# A helical minibinder against a WYL domain-containing protein

A tryptophan projects from a helix of the target, a WYL domain-containing protein from Verrucomicrobiaceae, with tyrosines beside it and basic side chains nearby. An 89-residue minibinder was varied against this site. Every structure described here was a computed model, and every binding outcome was predicted from such models rather than measured.

Target sequence: MKKQKRAPLSAVRDAIRECRVIRFSYEGQSYTVKPVELGRSTGGSLIVKACVREGPADGLRGWANFYYWKIRSLEILPERFDPGTGPESLHPVAA

Starting binder: SEEEEEEERYYLRLFQIVFKYIVETMKKLGLPIEEEEFKSIDEAYDIQEVYMDELLKKAPNDKEVKTVAQAFDAVVAESAEFEAENEDQ

The predicted pose of the binder on its target:
């Protein structure tokens, strides 16, 4: 209800597989993204590679990596997206 | 339910195990940390997240840091599945 639930990994995988837009809270900020891939950071942690459609600031649009364990309040939206060749076909990403 | 409480204690114990590895790794890297027990999954997660950030910042390529990060990911994922199943509580 008011708790910020940790995201089930199966839900993240399903959203990627089905090309569904997701919304979640990350470090206290709301994001709406097109999740493309589940990968690993340099340190071996799971990351969700996604194209940010709506974020807390315009500078966060485009390609971004999210640590899986920091994803809270995950919602899988009914909207789907075209997987294409990934975020490269969309916009430049701030690294 | 008592079954849900038992499973919650099971996952809390898993977080405690991961924390033991975090403590050992922090000590090996010369970072200050002490062992402690957690009263809830949320508390364990919130505290361990901070230390995981420190480990990944300090030594992202360290073999033990990578092992701990994978264990942390696994416990977070499994406990998140459990919580999703019991959201009505």
């Amino acid at each position: 209800m008011k708790k910020q639930k940790r995201a089930p990994l199966s839900a993240v995988r399903d959203a990627i597989r089905e090309c569904r837009v997701i919304r979640f809270s990350y470090e206290g900020q709301s994001y709406t993204v097109k999740p493309v891939e589940l990968g690993r950071s340099t340190g071996g942690s799971l990351i969700v590679k996604a194209c940010v459609r709506e974020g807390p600031a315009d500078g966060l649009r485009g390609w971004a990596n999210f640590y899986y364990w920091k994803i809270r309040s995950l919602e899988i939206l009914p909207e789907r997206f075209d997987p294409g060749t990934g975020p490269e076909s969309l916009h430049p990403v701030a690294a | 339910s008592e079954e849900e409480e038992e499973e919650e204690r099971y996952y809390l114990r898993l977080f405690q195990i991961v924390f033991k590895y975090i403590v050992e790794t922090m000590k090996k890297l010369g970072l200050p940390i002490e062992e402690e027990e957690f009263k809830s999954i949320d508390e364990a997660y919130d505290i361990q997240e901070v230390y995981m950030d420190e480990l990944l910042k300090k030594a992202p390529n360290d073999k033990e840091v990578k092992t701990v990060a994978q264990a942390f990911d696994a416990v977070v994922a499994e406990s998140a599945e459990f919580e999703a199943e019991n959201e009505d509580q």

The binder's second and third helices lay around target Trp69, and acidic side chains along them met target Arg6, Arg40, Lys70 and Arg72. Each variant was made from, and compared with, the best design up to that point, called the reference.

## The aromatic patch and the N-terminal loop

Val76→Gln, in the binder's third helix, was predicted to impair binding. Valine had rested against target Tyr68 and Trp69, whereas the glutamine variant could not be placed reliably. A longer, polar side chain probably suited these rings less well than a compact hydrocarbon, and valine stayed.

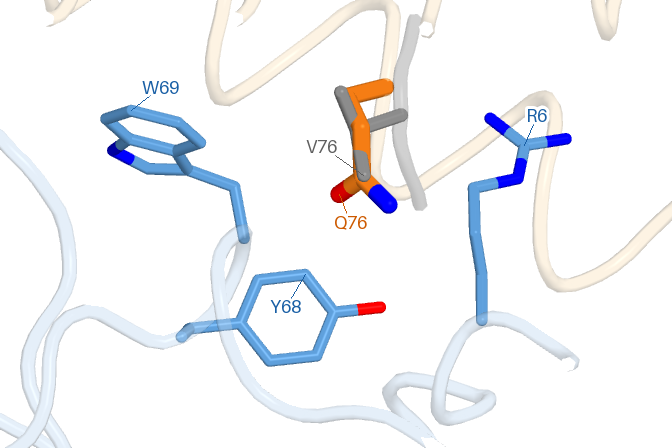
Binder Val76→Gln beside target Arg6, Tyr68 and Trp69, with the old side chain in gray, the new one in orange and target residues in blue. Only one of the repeated predictions is pictured each time, with dashes for its possible hydrogen bonds; the discussion ignores those that don't recur across predictions.

With Leu12→Thr in the first helix and Ala80→Asn in the third, predicted binding was much stronger. Binder position 12 made no steady target contact in either form. Ala80 had only grazed the target, but Asn80 lay against target Arg6 and Ala7 and hydrogen-bonded to the Ala7 backbone and to Tyr68. An amide linking the loop to the aromatic patch plausibly outweighed losses elsewhere, including the salt bridge from binder Asp46 to target Arg72, although neither swap was tested alone. Both entered the reference.

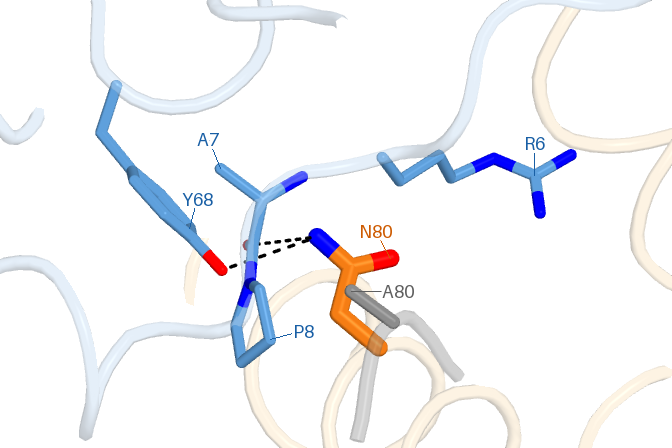
Binder Ala80→Asn among target Arg6, Ala7, Pro8 and Tyr68.

## Around target Trp69 and Arg40

The calculation strongly disfavored Tyr45→Trp in the second helix together with Asp73→Ala in the third. Binder Tyr45 had touched target Arg6 and Trp69 and hydrogen-bonded to the Trp69 backbone. Binder Asp73 had formed a salt bridge with target Arg40, contacted Ser45 and Leu46, and hydrogen-bonded to the Leu46 backbone. No dependable complex emerged, and the larger ring, the missing carboxylate or both could have been responsible.

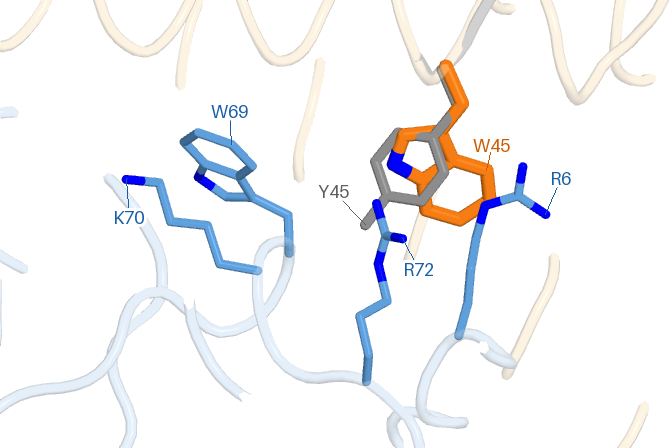
Binder Tyr45→Trp, overlaid on the reference pose, near target Arg6, Trp69, Lys70 and Arg72.

Asp73→Asn alone made predicted binding much weaker. The asparagine merely brushed target Ser45, Leu46 and Trp69, with neither the Arg40 salt bridge nor the backbone hydrogen bond, and binder Leu56 lost contact with target Gly43. Since the amide is nearly the same size as the acid, the result suggested a need for the charged group itself.

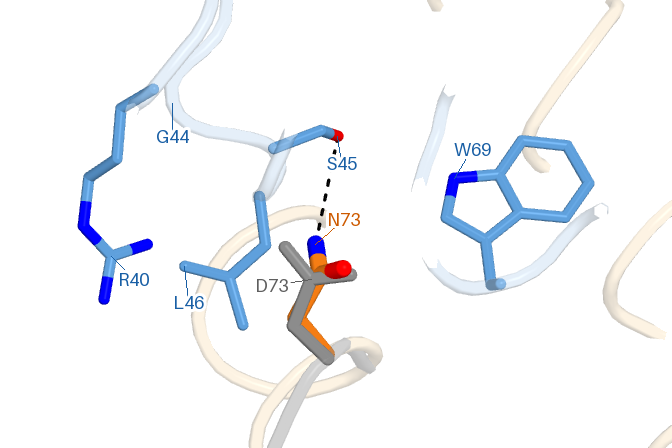
Binder Asp73→Asn facing target Arg40, Ser45, Leu46 and Trp69.

Glu49→Asp, in the second helix, left the design less likely to bind, by the model. Glutamate had lain against target Trp69 while pairing with Arg72, but aspartate paired with target Lys70 instead. Binder Asp73 also lost its contacts with target Arg40 and Ser45, so removing one methylene may have disturbed the fit beyond the swap itself. The reference kept Glu49.

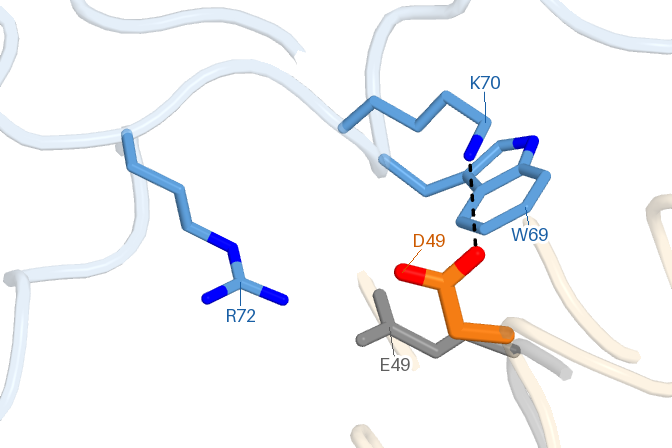
Binder Glu49→Asp with target Trp69, Lys70 and Arg72.

## Along the target's N-terminal segment

Combining Leu56→Ile in the second helix with Glu81→Asp in the third was predicted to impair binding severely. Binder Leu56 had contacted target Gly43 and Tyr67. Binder Glu81 had rested on target Pro8 and hydrogen-bonded to the Ser10 side chain and the backbone of Leu9 and Ser10, where the start of a helix suits a carboxylate. The variant's placement was uncertain, and the effects of altered branching and shorter reach could not be separated.

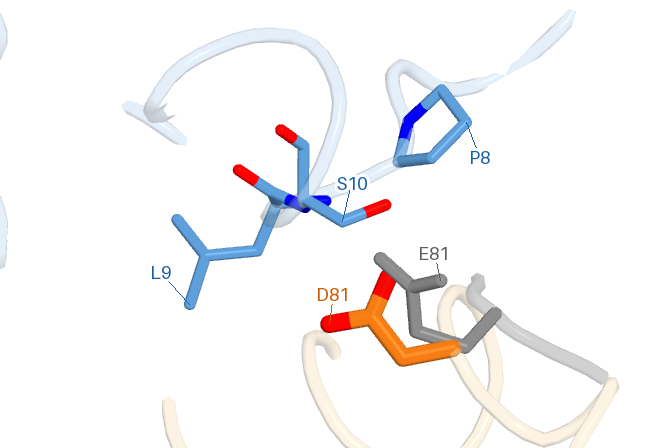
Binder Glu81→Asp, superimposed on the reference pose, beside target Pro8, Leu9 and Ser10.

Tyr45→Gln was predicted to improve binding and was carried forward. Glutamine stayed against target Arg6 but gave up the tyrosine's contacts with Trp69, while binder Asp46 and Glu49 gained salt bridges to Arg6. The slimmer side chain may have given that arginine better access to the acids of the second helix.

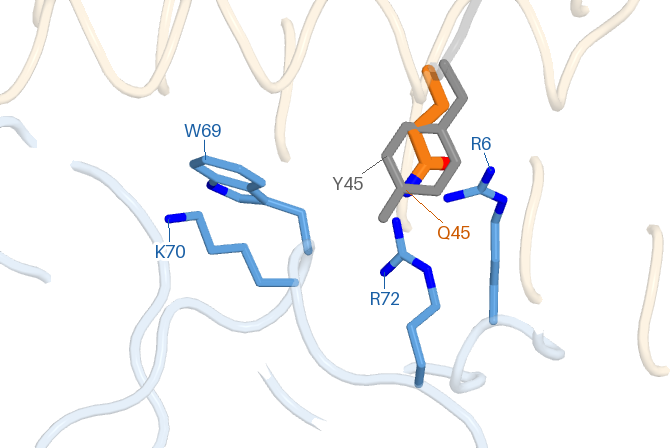
Binder Tyr45→Gln near target Arg6, Trp69, Lys70 and Arg72.

The variant carrying Asp46→Asn and Pro60→Lys was favored by the calculation and became the reference. In the second helix, Asn46 replaced a salt bridge to target Arg6 with a hydrogen bond. In the following binder loop, proline had skimmed target Thr42 and Gly43, and lysine skimmed only Thr42. Both swaps made a very acidic binder less negative, which might have eased internal repulsion, but the contacts offered no clear explanation.

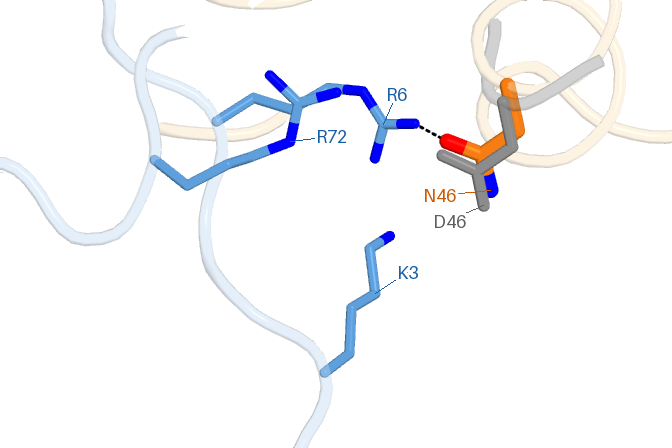
Binder Asp46→Asn with target Lys3, Arg6 and Arg72.

## The basic side chains facing the second helix

Predicted binding was much weaker with Asp53→Glu in the second helix and Ala69→Val in the third. Binder Glu53 kept the salt bridge to target Lys70 but came close to the like charge of target Glu27. Binder Val69 touched target Ser45, as alanine had. Although binder Gln48 and Gln70 gained contacts, Asp42 and Asn46 let go of target Arg6, and binder Phe72 left target Trp69. Charge repulsion or added bulk may have shifted the helices.

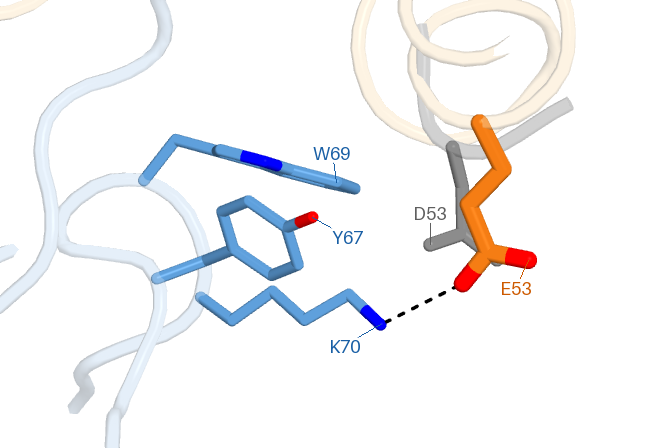
Binder Asp53→Glu beside target Tyr67, Trp69 and Lys70.

By the model, Asp42→Gln with Lys60→Leu made the design far less likely to bind. Binder Asp42, in the second helix, had formed salt bridges with target Lys3 and Arg6, whereas Lys60 had scarcely reached target Thr42. The variant found no convincing position on the target. Loss of the acid seemed the likelier cause, though the loop swap could have contributed.

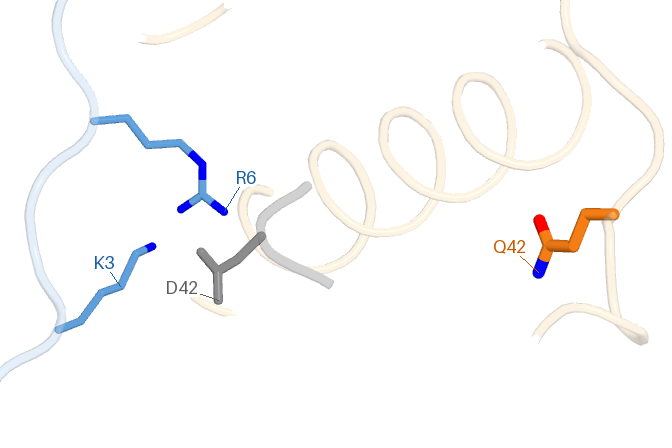
Binder Asp42→Gln, laid over the reference pose, near target Lys3 and Arg6.

The paired swaps Glu49→Asp and Asp53→Glu were heavily disfavored by the calculation. Binder Asp49 kept the pairing with target Arg72 and added Arg6, but lost Trp69. Binder Glu53 still bridged to target Lys70 while approaching Glu27, and binder Asp73 lost target Arg40. Net charge was unchanged, which suggested that the placement of the carboxylates mattered.

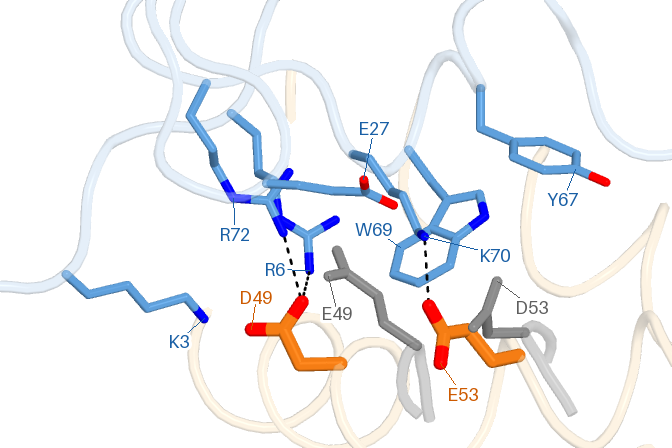
Binder Glu49→Asp and Asp53→Glu among target Arg6, Glu27, Trp69, Lys70 and Arg72.

Asn46→Asp together with Glu49→Asp was predicted to impair binding greatly. Binder position 46 lost its hydrogen bond to target Arg6 and had no steady partner left. Asp49 retained the glutamate's contacts with target Trp69 and Arg72, and binder Asp73 gained contact with target Ser45. The lost hydrogen bond may have mattered, but Glu49→Asp had already been disfavored alone, so the reversal at position 46 could not be singled out.

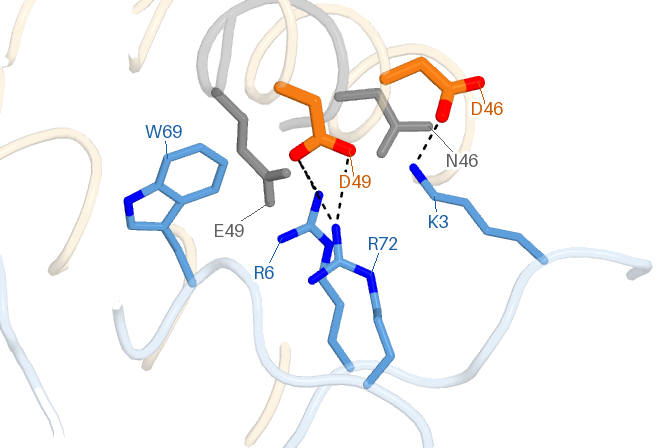
Binder Asn46→Asp and Glu49→Asp with target Lys3, Arg6, Trp69 and Arg72.

## The strands bearing target Arg40 and Leu46

Tyr51→Met with Asp73→Asn gave far weaker predicted binding. Binder Tyr51, in the second helix, had made no lasting target contact, while Asp73 had held target Arg40 and Leu46. The model could not settle on a bound arrangement. The earlier single swap pointed to position 73, although an effect of methionine on the binder's own fold remained possible.

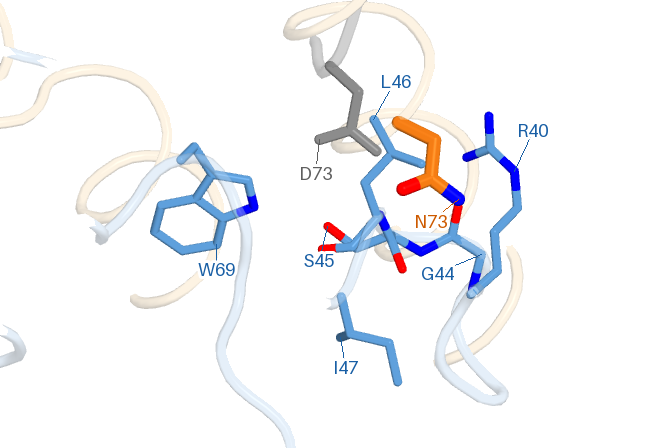
Binder Asp73→Asn from the double swap, overlaid on the reference pose, near target Arg40, Ser45, Leu46 and Ile47.

Made alone in the same reference, Asp73→Asn was strongly disfavored by the calculation. Where aspartate had paired with target Arg40 and bonded to the Leu46 backbone, asparagine yielded no trustworthy complex. This swap was thus sufficient for a large predicted loss, probably because a neutral amide cannot replace the ion pair.

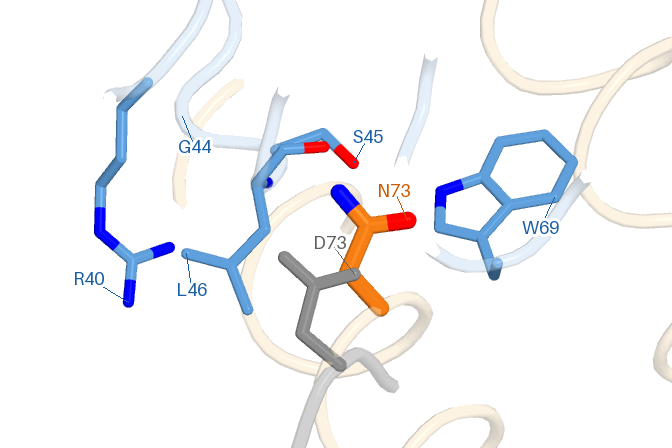
Binder Asp73→Asn, superimposed on the reference pose, facing target Arg40, Gly44, Ser45 and Leu46.

A variant with Gln45→Asp and Asp73→Gln was much less likely to bind, according to the model. Binder Gln45 had leaned on target Arg6, and Asp73 had engaged target Arg40 and Leu46. The new contacts could not be assigned with confidence. The result fitted a need for charge at position 73 but revealed little about aspartate at position 45.

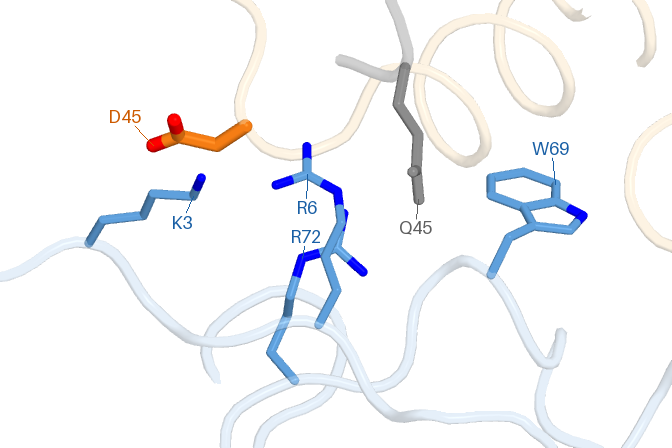
Binder Gln45→Asp, laid over the reference pose, with target Lys3, Arg6, Trp69 and Arg72.

## The acids beside target Trp69 and Pro8

On its own, Glu49→Asp sharply weakened the predicted binding of this reference. Like glutamate, aspartate touched target Trp69 and paired with Arg72, and it added a salt bridge to Arg6. These contacts did not explain the loss, but every variant with the shorter acid here had been disfavored, whatever partners it found.

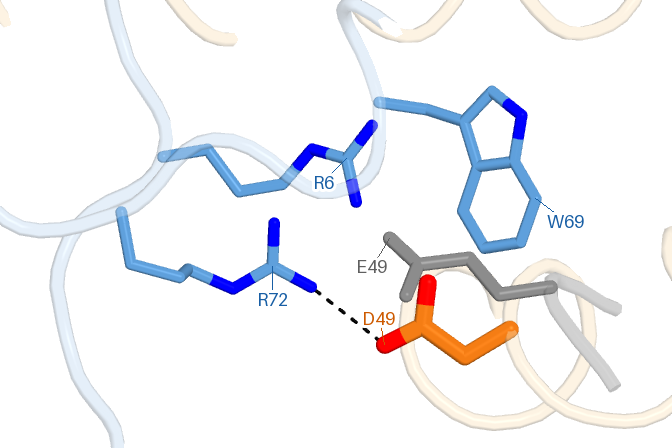
Binder Glu49→Asp beside target Arg6, Trp69 and Arg72.

The single swap Glu81→Asp was predicted to impair binding substantially. Aspartate preserved the hydrogen bonds to target Leu9 and Ser10 but no longer lay against Pro8. New contacts from binder Lys66 to the target Thr42 backbone and from binder Asp73 to target Ser45 did not compensate. Glutamate's extra methylene probably let it cover the proline while reaching the start of the helix.

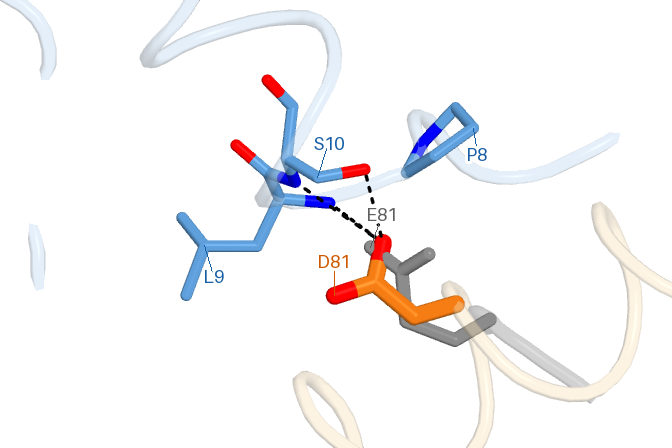
Binder Glu81→Asp next to target Pro8, Leu9 and Ser10.

## The interface as a whole

The best design carried Leu12→Thr, Tyr45→Gln, Asp46→Asn, Pro60→Lys and Ala80→Asn, and its predicted binding was much stronger than that of the starting binder.

Final binder: SEEEEEEERYYTRLFQIVFKYIVETMKKLGLPIEEEEFKSIDEAQNIQEVYMDELLKKAKNDKEVKTVAQAFDAVVAESNEFEAENEDQ

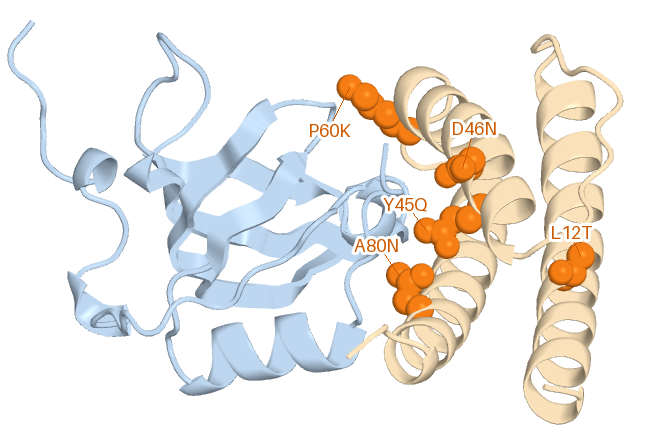
The final complex, with the target in pale blue, the binder in pale orange and side chains that differ from the start as orange spheres.

On the binder's third helix, the predictions favored a compact nonpolar Val76 against target Trp69, a charged Asp73 at target Arg40 and the Leu46 backbone, and the full length of Glu81 across target Pro8 to Ser10. They also favored an amide at position 80, linking target Ala7 and Tyr68, though only tested alongside binder Thr12.

On the second helix, they favored glutamine over tyrosine at position 45, beside target Arg6, and glutamate at position 49, by target Trp69 and Arg72. Support for binder Asp42, Asn46, Asp53 and Leu56 came only from paired swaps. The clearest changes to avoid, by the model, were neutralizing Asp73, shortening Glu49 or Glu81, and putting polar glutamine in place of Val76. The favored binder offered a nonpolar surface to the tryptophan and surrounded it with acids and amides of suitable reach.